The target is a DUF2203 family protein from Gemmatimonadota: MTATRTDRLFGQEEASATLPLVRQVVADIQRDNQALEIVLPRLKEARIRSREPGAGVPELEQLRHEVAEITTRFEAYLDELARVGCVYRGTTGNVDFRSEEGGRPVFLCWSPDEPTVTWSHPIGLACRFRSPIETHVVLPVGGL

The starting design is a 67-residue minibinder: DEDYEEEYAEMKEEFIEKMEEALDDEDSDSDSSESSSSIIFIFFSLFQEYYQEAQDAERRRQRRRRQ

Computed backbone of the complex, before any changes:
């Protein structure tokens, strides 16, 4: 009955606290990425061979099925991360958490080779434009 | 909702088709490990679009239920 926040905002420690679960989901994603590296080239090759006159390529349907199964698993992985409140960026391989710095919306971002969440970047920019998360324990005036 | 299930199946088939066509157009002349990254990049670029469409369809279904 209570309203559920669909765009939950995270502090740095909150985001880092999700990592035991998030790291596991990302590991599953990486394992299926390795499967795609095997299946997708085979699918491409099977499609090329299927253009030959009289060629039967029963492998083609099997490969399509494997890709469809992997796709379904990726949906489940992304849904699981969404239930945590974060987003996996498949093209860059990082995870983004919605947050704010000085009242401005940002993403906190984490890559699997990092032990904790320590970076942020503006909404609308990719993780490569990231900066260290602001910790203002020394400067009480600056809340940006 | 059976209409949602049919729409979802069609969106997934369309994604698979687009991905297969994109793979056909990929020039595999690259000699580095970046070639493998290229294939994964293509898949995720199209998957992200598909996933977004699936989320939009769920939002439309929820809107219909509220009416």
């Amino acid at each position: 009955m209570t309203a559920t926040r669909t765009d939950r905002l995270f502090g740095q420690e909150e985001a880092s606290a999700t990592l035991p679960l998030v790291r596991q989901v990302v590991a599953d994603i990486q394992r299926d990425n390795q499967a795609l590296e095997i299946v997708l080239p085979r699918l491409k090759e099977a499609r090329i061979r299927s253009r030959e006159p009289g060629a039967g390529v029963p492998e083609l349907e099997q490969l399509r099925h494997e890709v469809a199964e992997i796709t379904t698993r990726f949906e489940a992985y992304l849904d699981e991360l969404a239930r945590v409140g974060c987003v996996y960026r498949g093209t860059t391989g990082n995870v983004d958490f919605r947050s704010e710095e000085g009242g401005r919306p940002v993403f906190l971002c984490w890559s699997p080779d990092e032990p904790t969440v320590t970076w942020s970047h503006p909404i609308g920019l990719a993780c490569r434009f990231r900066s260290p998360i602001e910790t203002h324990v020394v400067l009480p005036v600056g809340g940006l | 909702d059976e209409d949602y299930e049919e729409e979802y199946a069609e969106m997934k088939e369309e994604f698979i088709e687009k991905m297969e066509e994109a793979l056909d157009d990929e020039d595999s002349d690259s000699d580095s490990s970046e070639s493998s990254s290229s294939i994964i990049f293509i898949f995720f670029s199209l998957f992200q679009e598909y996933y977004q469409e699936a989320q939009d369809a769920e939002r439309r279904r929820q809107r219909r239920r509220r009416q």

The site is mostly helical. The target offers hydrophobic side chains (L36, L40, F74, L78), basic ones (K44, R47, R51, R64) and acidic ones (E75, D79), along with a strand and loop running from Y88 to T91. The binder meets it with two helices joined by a loop.

All structures and binding outcomes here are computed, not measured. Each variant mutates the binder and is compared with the parent sequence, the best design up to that point.

## Variant 1: E21L and F43Y

With E21L and F43Y, predicted binding is essentially unchanged, and the starting design remains the parent sequence. Position 21, in the first helix, only grazes target R47 as either residue. Y43, in the second helix, keeps phenylalanine's place against target L36, L40 and F74, and its hydroxyl adds a hydrogen bond to target T71 without evident gain.

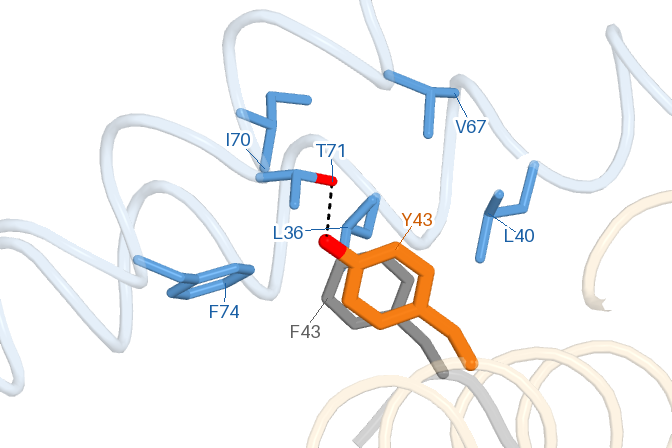
F43Y near target L36, L40, T71 and F74, with the old side chain in gray, the new one in orange and target residues in blue. The close-ups each come from a single predicted structure, whose polar contacts are dashed; the description keeps to bonds found in a majority of the models.

## Variant 2: F15D and F43M

F15D with F43M scores far below the parent sequence and is dropped. No reliable bound structure emerges, so the new contacts are unknown. Previously, the binder's F15 rested against target T71, and its F43 against target L36, L40 and F74. Putting a charge at the first spot or losing the flat ring at the second could each be costly.

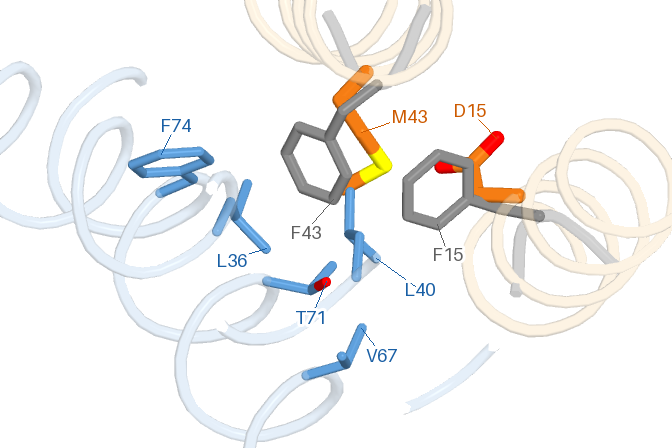
F43M and F15D with target L36, L40, V67, T71 and F74.

## Variant 3: E26Q and F47Y

The pair E26Q and F47Y is predicted to be harmless, but brings no gain and is not kept. Loop residue 26 hydrogen-bonds to target K44 through its backbone, which glutamine does equally well. In the second helix, Y47 still lies against target T71, F74 and L78, while trading packing with target E75 for a hydrogen bond to that residue's backbone.

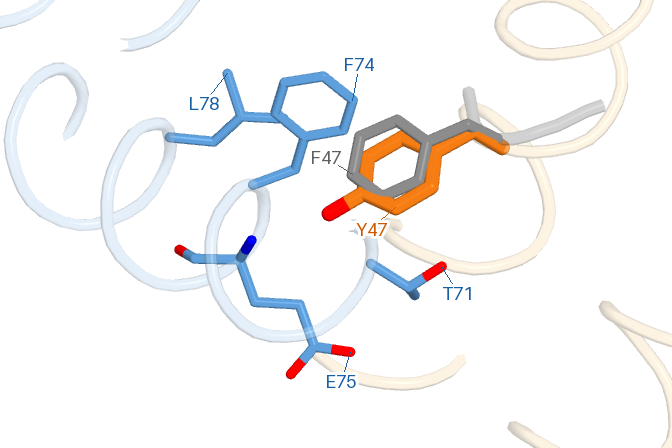
F47Y with target T71, F74, E75 and L78.

## Variant 4: F43L and F44S

Computed binding goes down sharply with F43L and F44S, and both are discarded. The binder can no longer be placed with confidence. In the parent sequence both rings touch target F74, with F43 also reaching target L36 and L40, and F44 reaching target N33. Shrinking the two together probably strips away too much hydrophobic surface, though their shares cannot be separated.

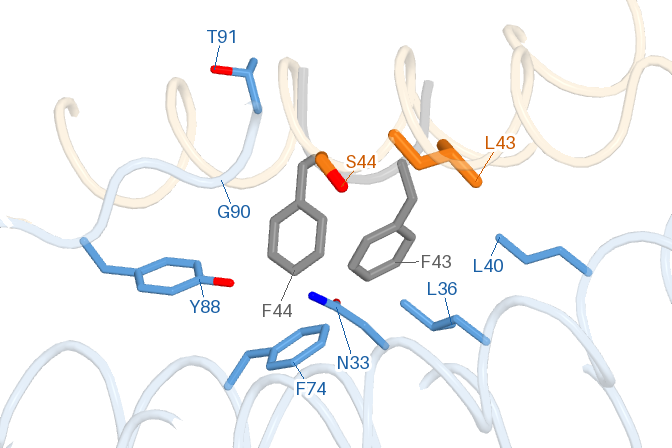
F43L and F44S with target N33, L36, L40, F74 and Y88.

## Variant 5: D24E and F44W

Predicted binding is stronger with D24E and F44W, and this variant becomes the parent sequence. The binder's F44 touched target N33 and F74. The larger tryptophan spreads across target I29, F74, L78, Y88, G90 and T91, and its ring NH allows a hydrogen bond to N33.

In the first helix, E24 keeps aspartate's salt bridges to target R47 and R51, and its longer side chain also reaches target I48. The tryptophan's broader footprint looks the likelier source of the gain, but neither mutation is tested alone.

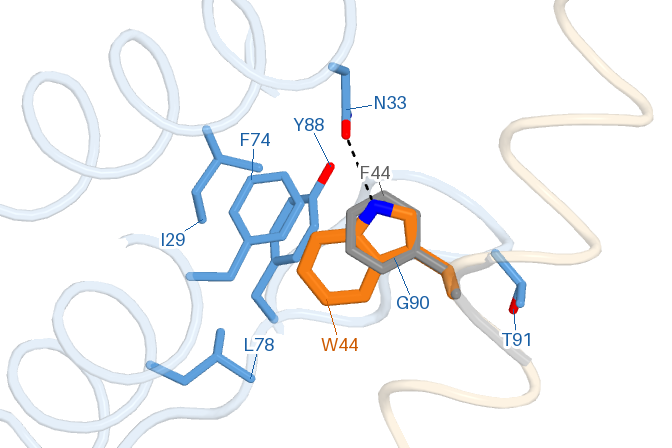
F44W with target I29, N33, F74, L78, Y88, G90 and T91.

## Variant 6: Y50Q and E58G

Predicted affinity decreases with Y50Q and E58G, so neither is carried forward. In the second helix, Y50 both leaned on target E75 and hydrogen-bonded to it, whereas glutamine hardly reaches it. The binder's Q48 gains hydrogen bonds to the backbone of target Y88 and G90, but its K12 and I16 lose packing against target A68.

Position 58 makes no lasting contact either way, although glycine tends to destabilize helices. The lost ring, a looser helix or both could be responsible.

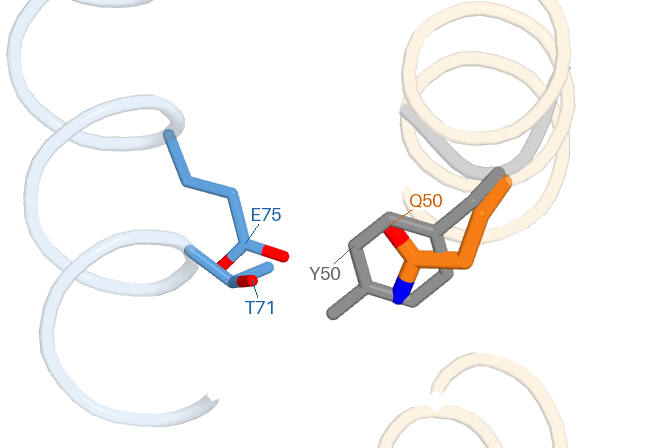
Y50Q with target T71 and E75.

## Variant 7: I16L and A54L

With I16L and A54L, computed binding goes up, and both join the parent sequence. L16, in the first helix, sits against target A68 just as isoleucine did. In the second helix, A54 had no consistent contact, but leucine is long enough to reach target E75, whose side-chain carbons offer a surface for packing. That added contact may explain the gain, as may leucine's greater preference for helices compared with isoleucine.

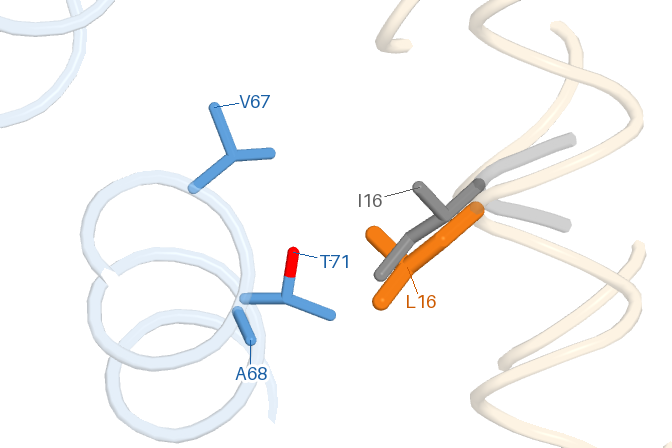
I16L with target V67, A68 and T71.

## Variant 8: L23I and F43Y

Combining L23I with F43Y scores level with the parent sequence, which is retained. Residue 23, in the first helix, shifts from target L40 to target K44, packing against it and adding a backbone hydrogen bond. Y43 again hydrogen-bonds to target T71. Elsewhere, the binder's Y51 gains a hydrogen bond to the backbone of target L78, but its packing against target E75 goes, as does that of binder I39 against target P41. These exchanges appear to balance.

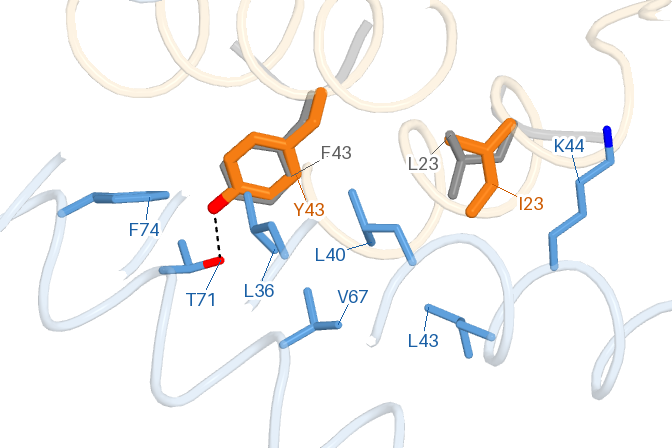
F43Y and L23I with target L36, L40, K44, T71 and F74.

## Variant 9: S37Q and F43Y

S37Q and F43Y leave predicted affinity about where it was and are set aside. Neither serine nor glutamine at position 37, in the second helix, engages the target consistently. Y43 keeps its hydrophobic neighbors and bonds to target T71, while the binder's Y51 again loses its packing against target E75.

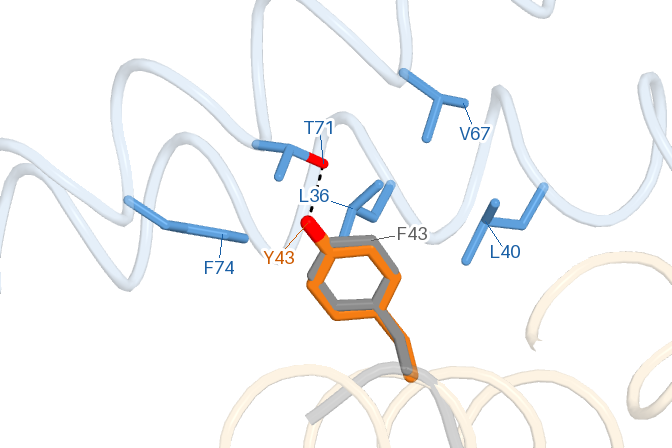
F43Y with target L36, L40, V67, T71 and F74.

## Variant 10: S36A and F43Y

Computed binding holds steady with S36A and F43Y, so the parent sequence stands. Binder position 36 has no regular partner on the target before or after. Y43 repeats its hydrogen bond to target T71, and binder Y51 its loss of packing. Across these different pairings, tyrosine seems an acceptable substitute at 43, but an extra hydrogen bond need not pay, perhaps because the groups involved must give up bonds to water.

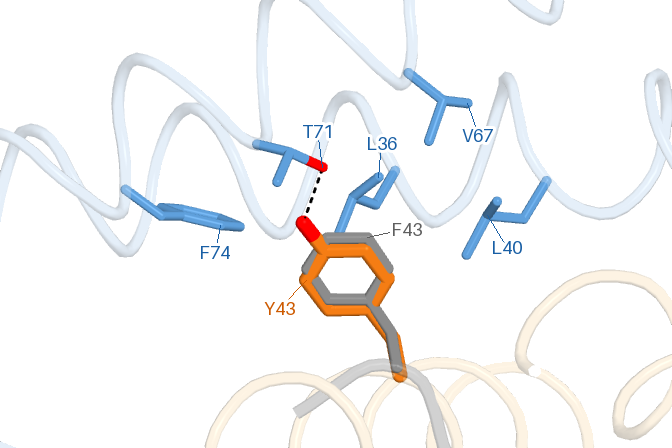
F43Y among target L36, L40, T71 and F74.

## Variant 11: S28N and I40V

Introducing S28N and I40V makes little difference to predicted binding, and neither is adopted. Loop residue 28 stays out of regular contact with the target. In the second helix, V40 touches target L36 and E37 as isoleucine did, suggesting that a slightly smaller branched side chain is enough here.

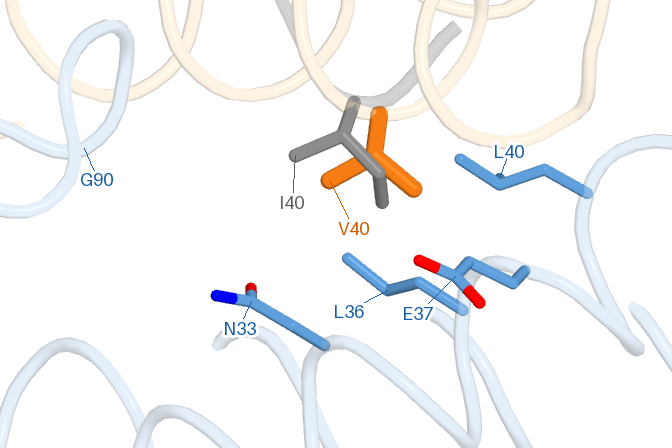
I40V with target N33, L36, E37 and L40.

## Variant 12: E20Y and Y50F

E20Y with Y50F scores about the same as the parent sequence and does not replace it. In the first helix, Y20 still rests on target L43 and R47 but gives up glutamate's salt bridges to target R47 and R64. Some smaller packing contacts also go. New salt bridges, from binder E13 to target R64 and binder K12 to target E75, may compensate.

F50 loses the hydrogen bond to target E75 but stays against it. Set beside Y50Q, this hints that the ring matters more than the hydroxyl.

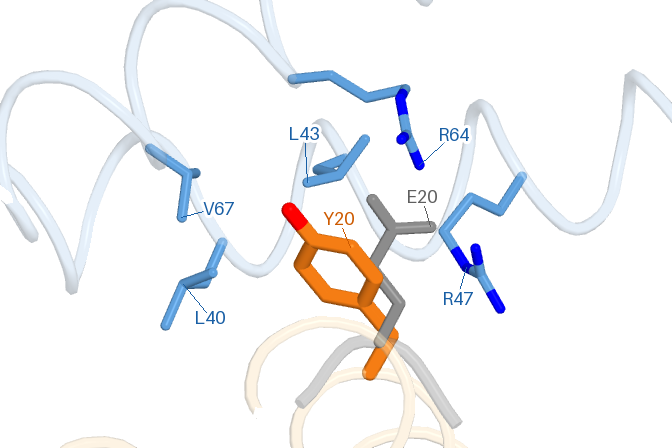
E20Y with target L40, L43, R47 and R64.

## Variant 13: Y8R and Q48L

The mutations Y8R and Q48L are predicted to be neutral together and are not kept. In the first helix, R8 replaces tyrosine's packing and hydrogen bond to target E75 with a salt bridge, a reasonable exchange beside an acidic residue. Position 48, in the second helix, only skims the area around target Y88 and G90, so leucine finds little to bury itself against.

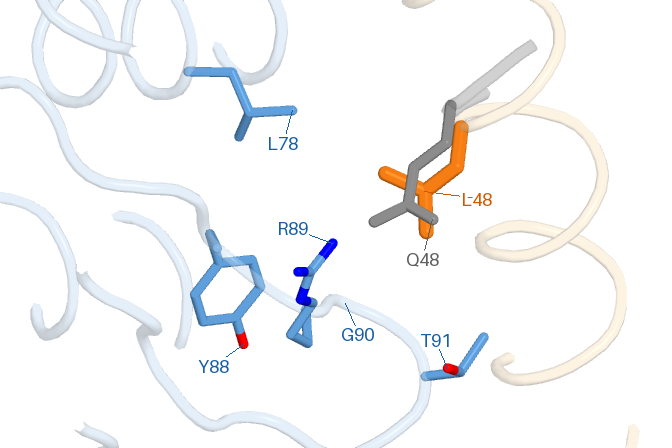
Q48L with target L78, Y88, R89, G90 and T91.

## Variant 14: F15L and E24R

Predicted affinity hardly moves with F15L and E24R, and the parent sequence is unchanged. L15 preserves the contact with target T71. R24, however, swaps salt bridges with target R47 and R51 for a positive charge close to both, which would normally be unfavorable. Binder E13 picks up target R64, and binder L16 moves from target A68 to R64 and V67, while binder K12 loses contacts. These shifts do not fully explain why the charge reversal is tolerated.

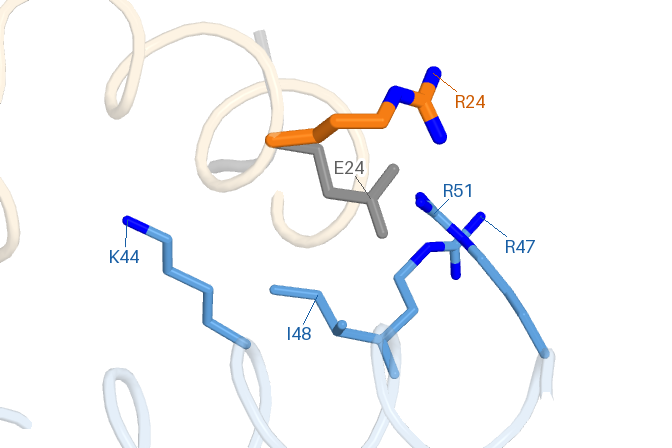
E24R with target K44, R47, I48 and R51.

## Variant 15: L16A and I39W

With L16A and I39W, predicted binding is neither stronger nor weaker, and both are left behind. Alanine at 16 no longer holds the contact with target A68. In the second helix, W39 keeps isoleucine's contacts with target L40 and P41 and extends to target K44. A loss may offset a gain, or both changes may matter little.

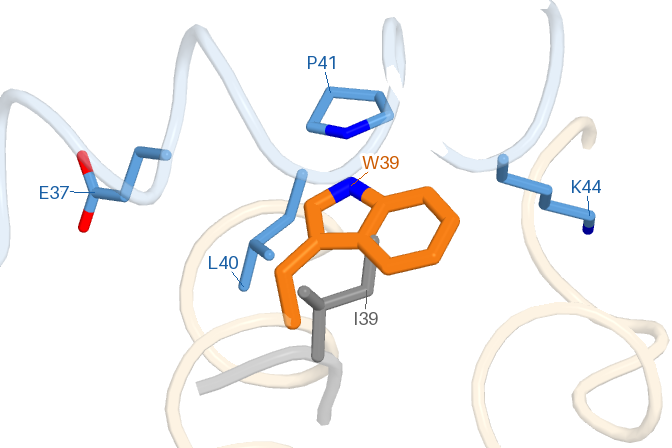
I39W with target E37, L40, P41 and K44.

## Variant 16: Y8K and I40V

Y8K plus I40V scores on a par with the parent sequence and is not taken forward. Despite its positive charge, K8 forms no lasting contact with target E75, so tyrosine's interactions go unreplaced. V40 again covers target L36 and E37. Binder position 8 appears to contribute little.

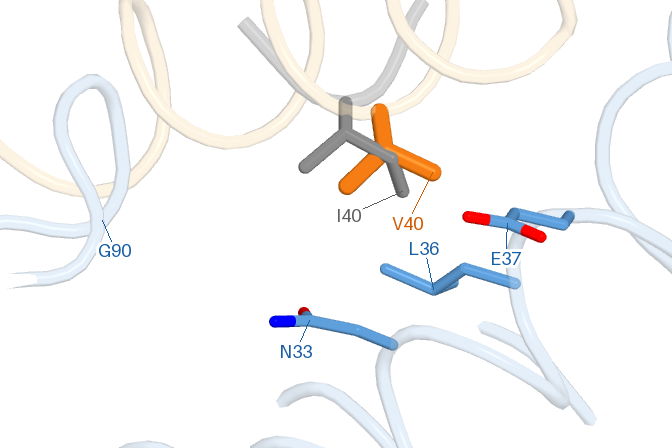
I40V with target N33, L36, E37 and G90.

## Variant 17: L16K and F43L

Predicted binding is much weaker with L16K and F43L, and the pair is rejected. There is no dependable bound structure to inspect. Lysine brings a charge to where leucine met target A68, and position 43 loses the ring that lay against target L36, L40 and F74. Every variant lacking an aromatic residue at 43 has fallen this far, which points to that ring, although each carries a second mutation.

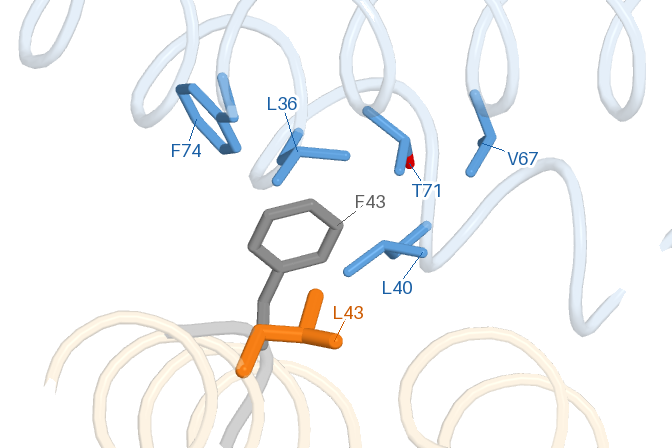
F43L with target L36, L40, V67, T71 and F74.

## Variant 18: Y8R and K12L

Computed binding stays much the same with Y8R and K12L, so the parent sequence holds. R8 again forms a salt bridge with target E75. L12, in the first helix, keeps the contact with target T71 but loses lysine's hydrogen bonds to target T72 and the backbone of A68, along with its packing on A68. New contacts from binder E13 to target R64 and binder Y50 to target T71 may make up the difference.

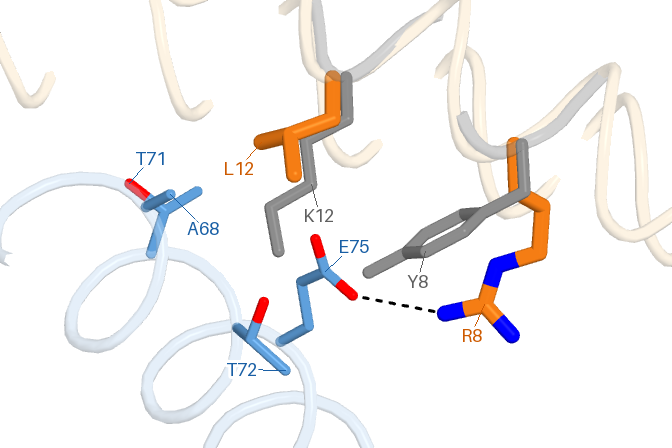
K12L and Y8R with target A68, T71, T72 and E75.

## What the predictions favor

The best design is variant 7, which carries I16L, D24E, F44W and A54L. It scores above the starting design, and its interface is predicted with confidence.

Its sequence is: DEDYEEEYAEMKEEFLEKMEEALEDEDSDSDSSESSSSIIFIFWSLFQEYYQELQDAERRRQRRRRQ

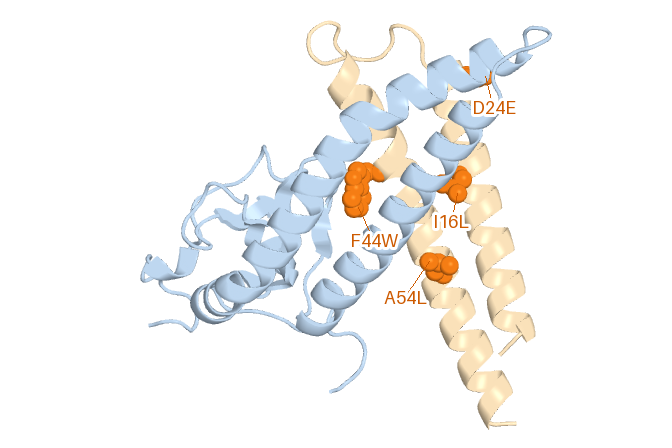
The final complex, with the target in pale blue, the binder in pale orange and side chains that differ from the start as orange spheres.

The predictions favor an interface built on the aromatic face of the binder's second helix. Position 43 suits phenylalanine or tyrosine, lying against target L36, L40 and F74. Position 44 suits tryptophan, which spans target F74, L78, Y88 and G90 and hydrogen-bonds to N33. Either phenylalanine or tyrosine works at binder positions 47 and 50, and together with Y51 and L54 they surround target E75. Binder positions 39 and 40 accept some variation in hydrophobic size.

The first helix looks more forgiving. The best design has hydrophobic residues at 15 and 16, and glutamates at 20 and 24 facing the target's arginines, though the salt bridges of either glutamate can be lost without a clear predicted cost. Added hydrogen bonds likewise bring no reliable gain.

The main thing to avoid is a non-aromatic residue at binder position 43. Aspartate at 15, lysine at 16, serine at 44, glutamine at 50 and glycine at 58 also deserve caution, since each appears only in a pair with weaker predicted binding.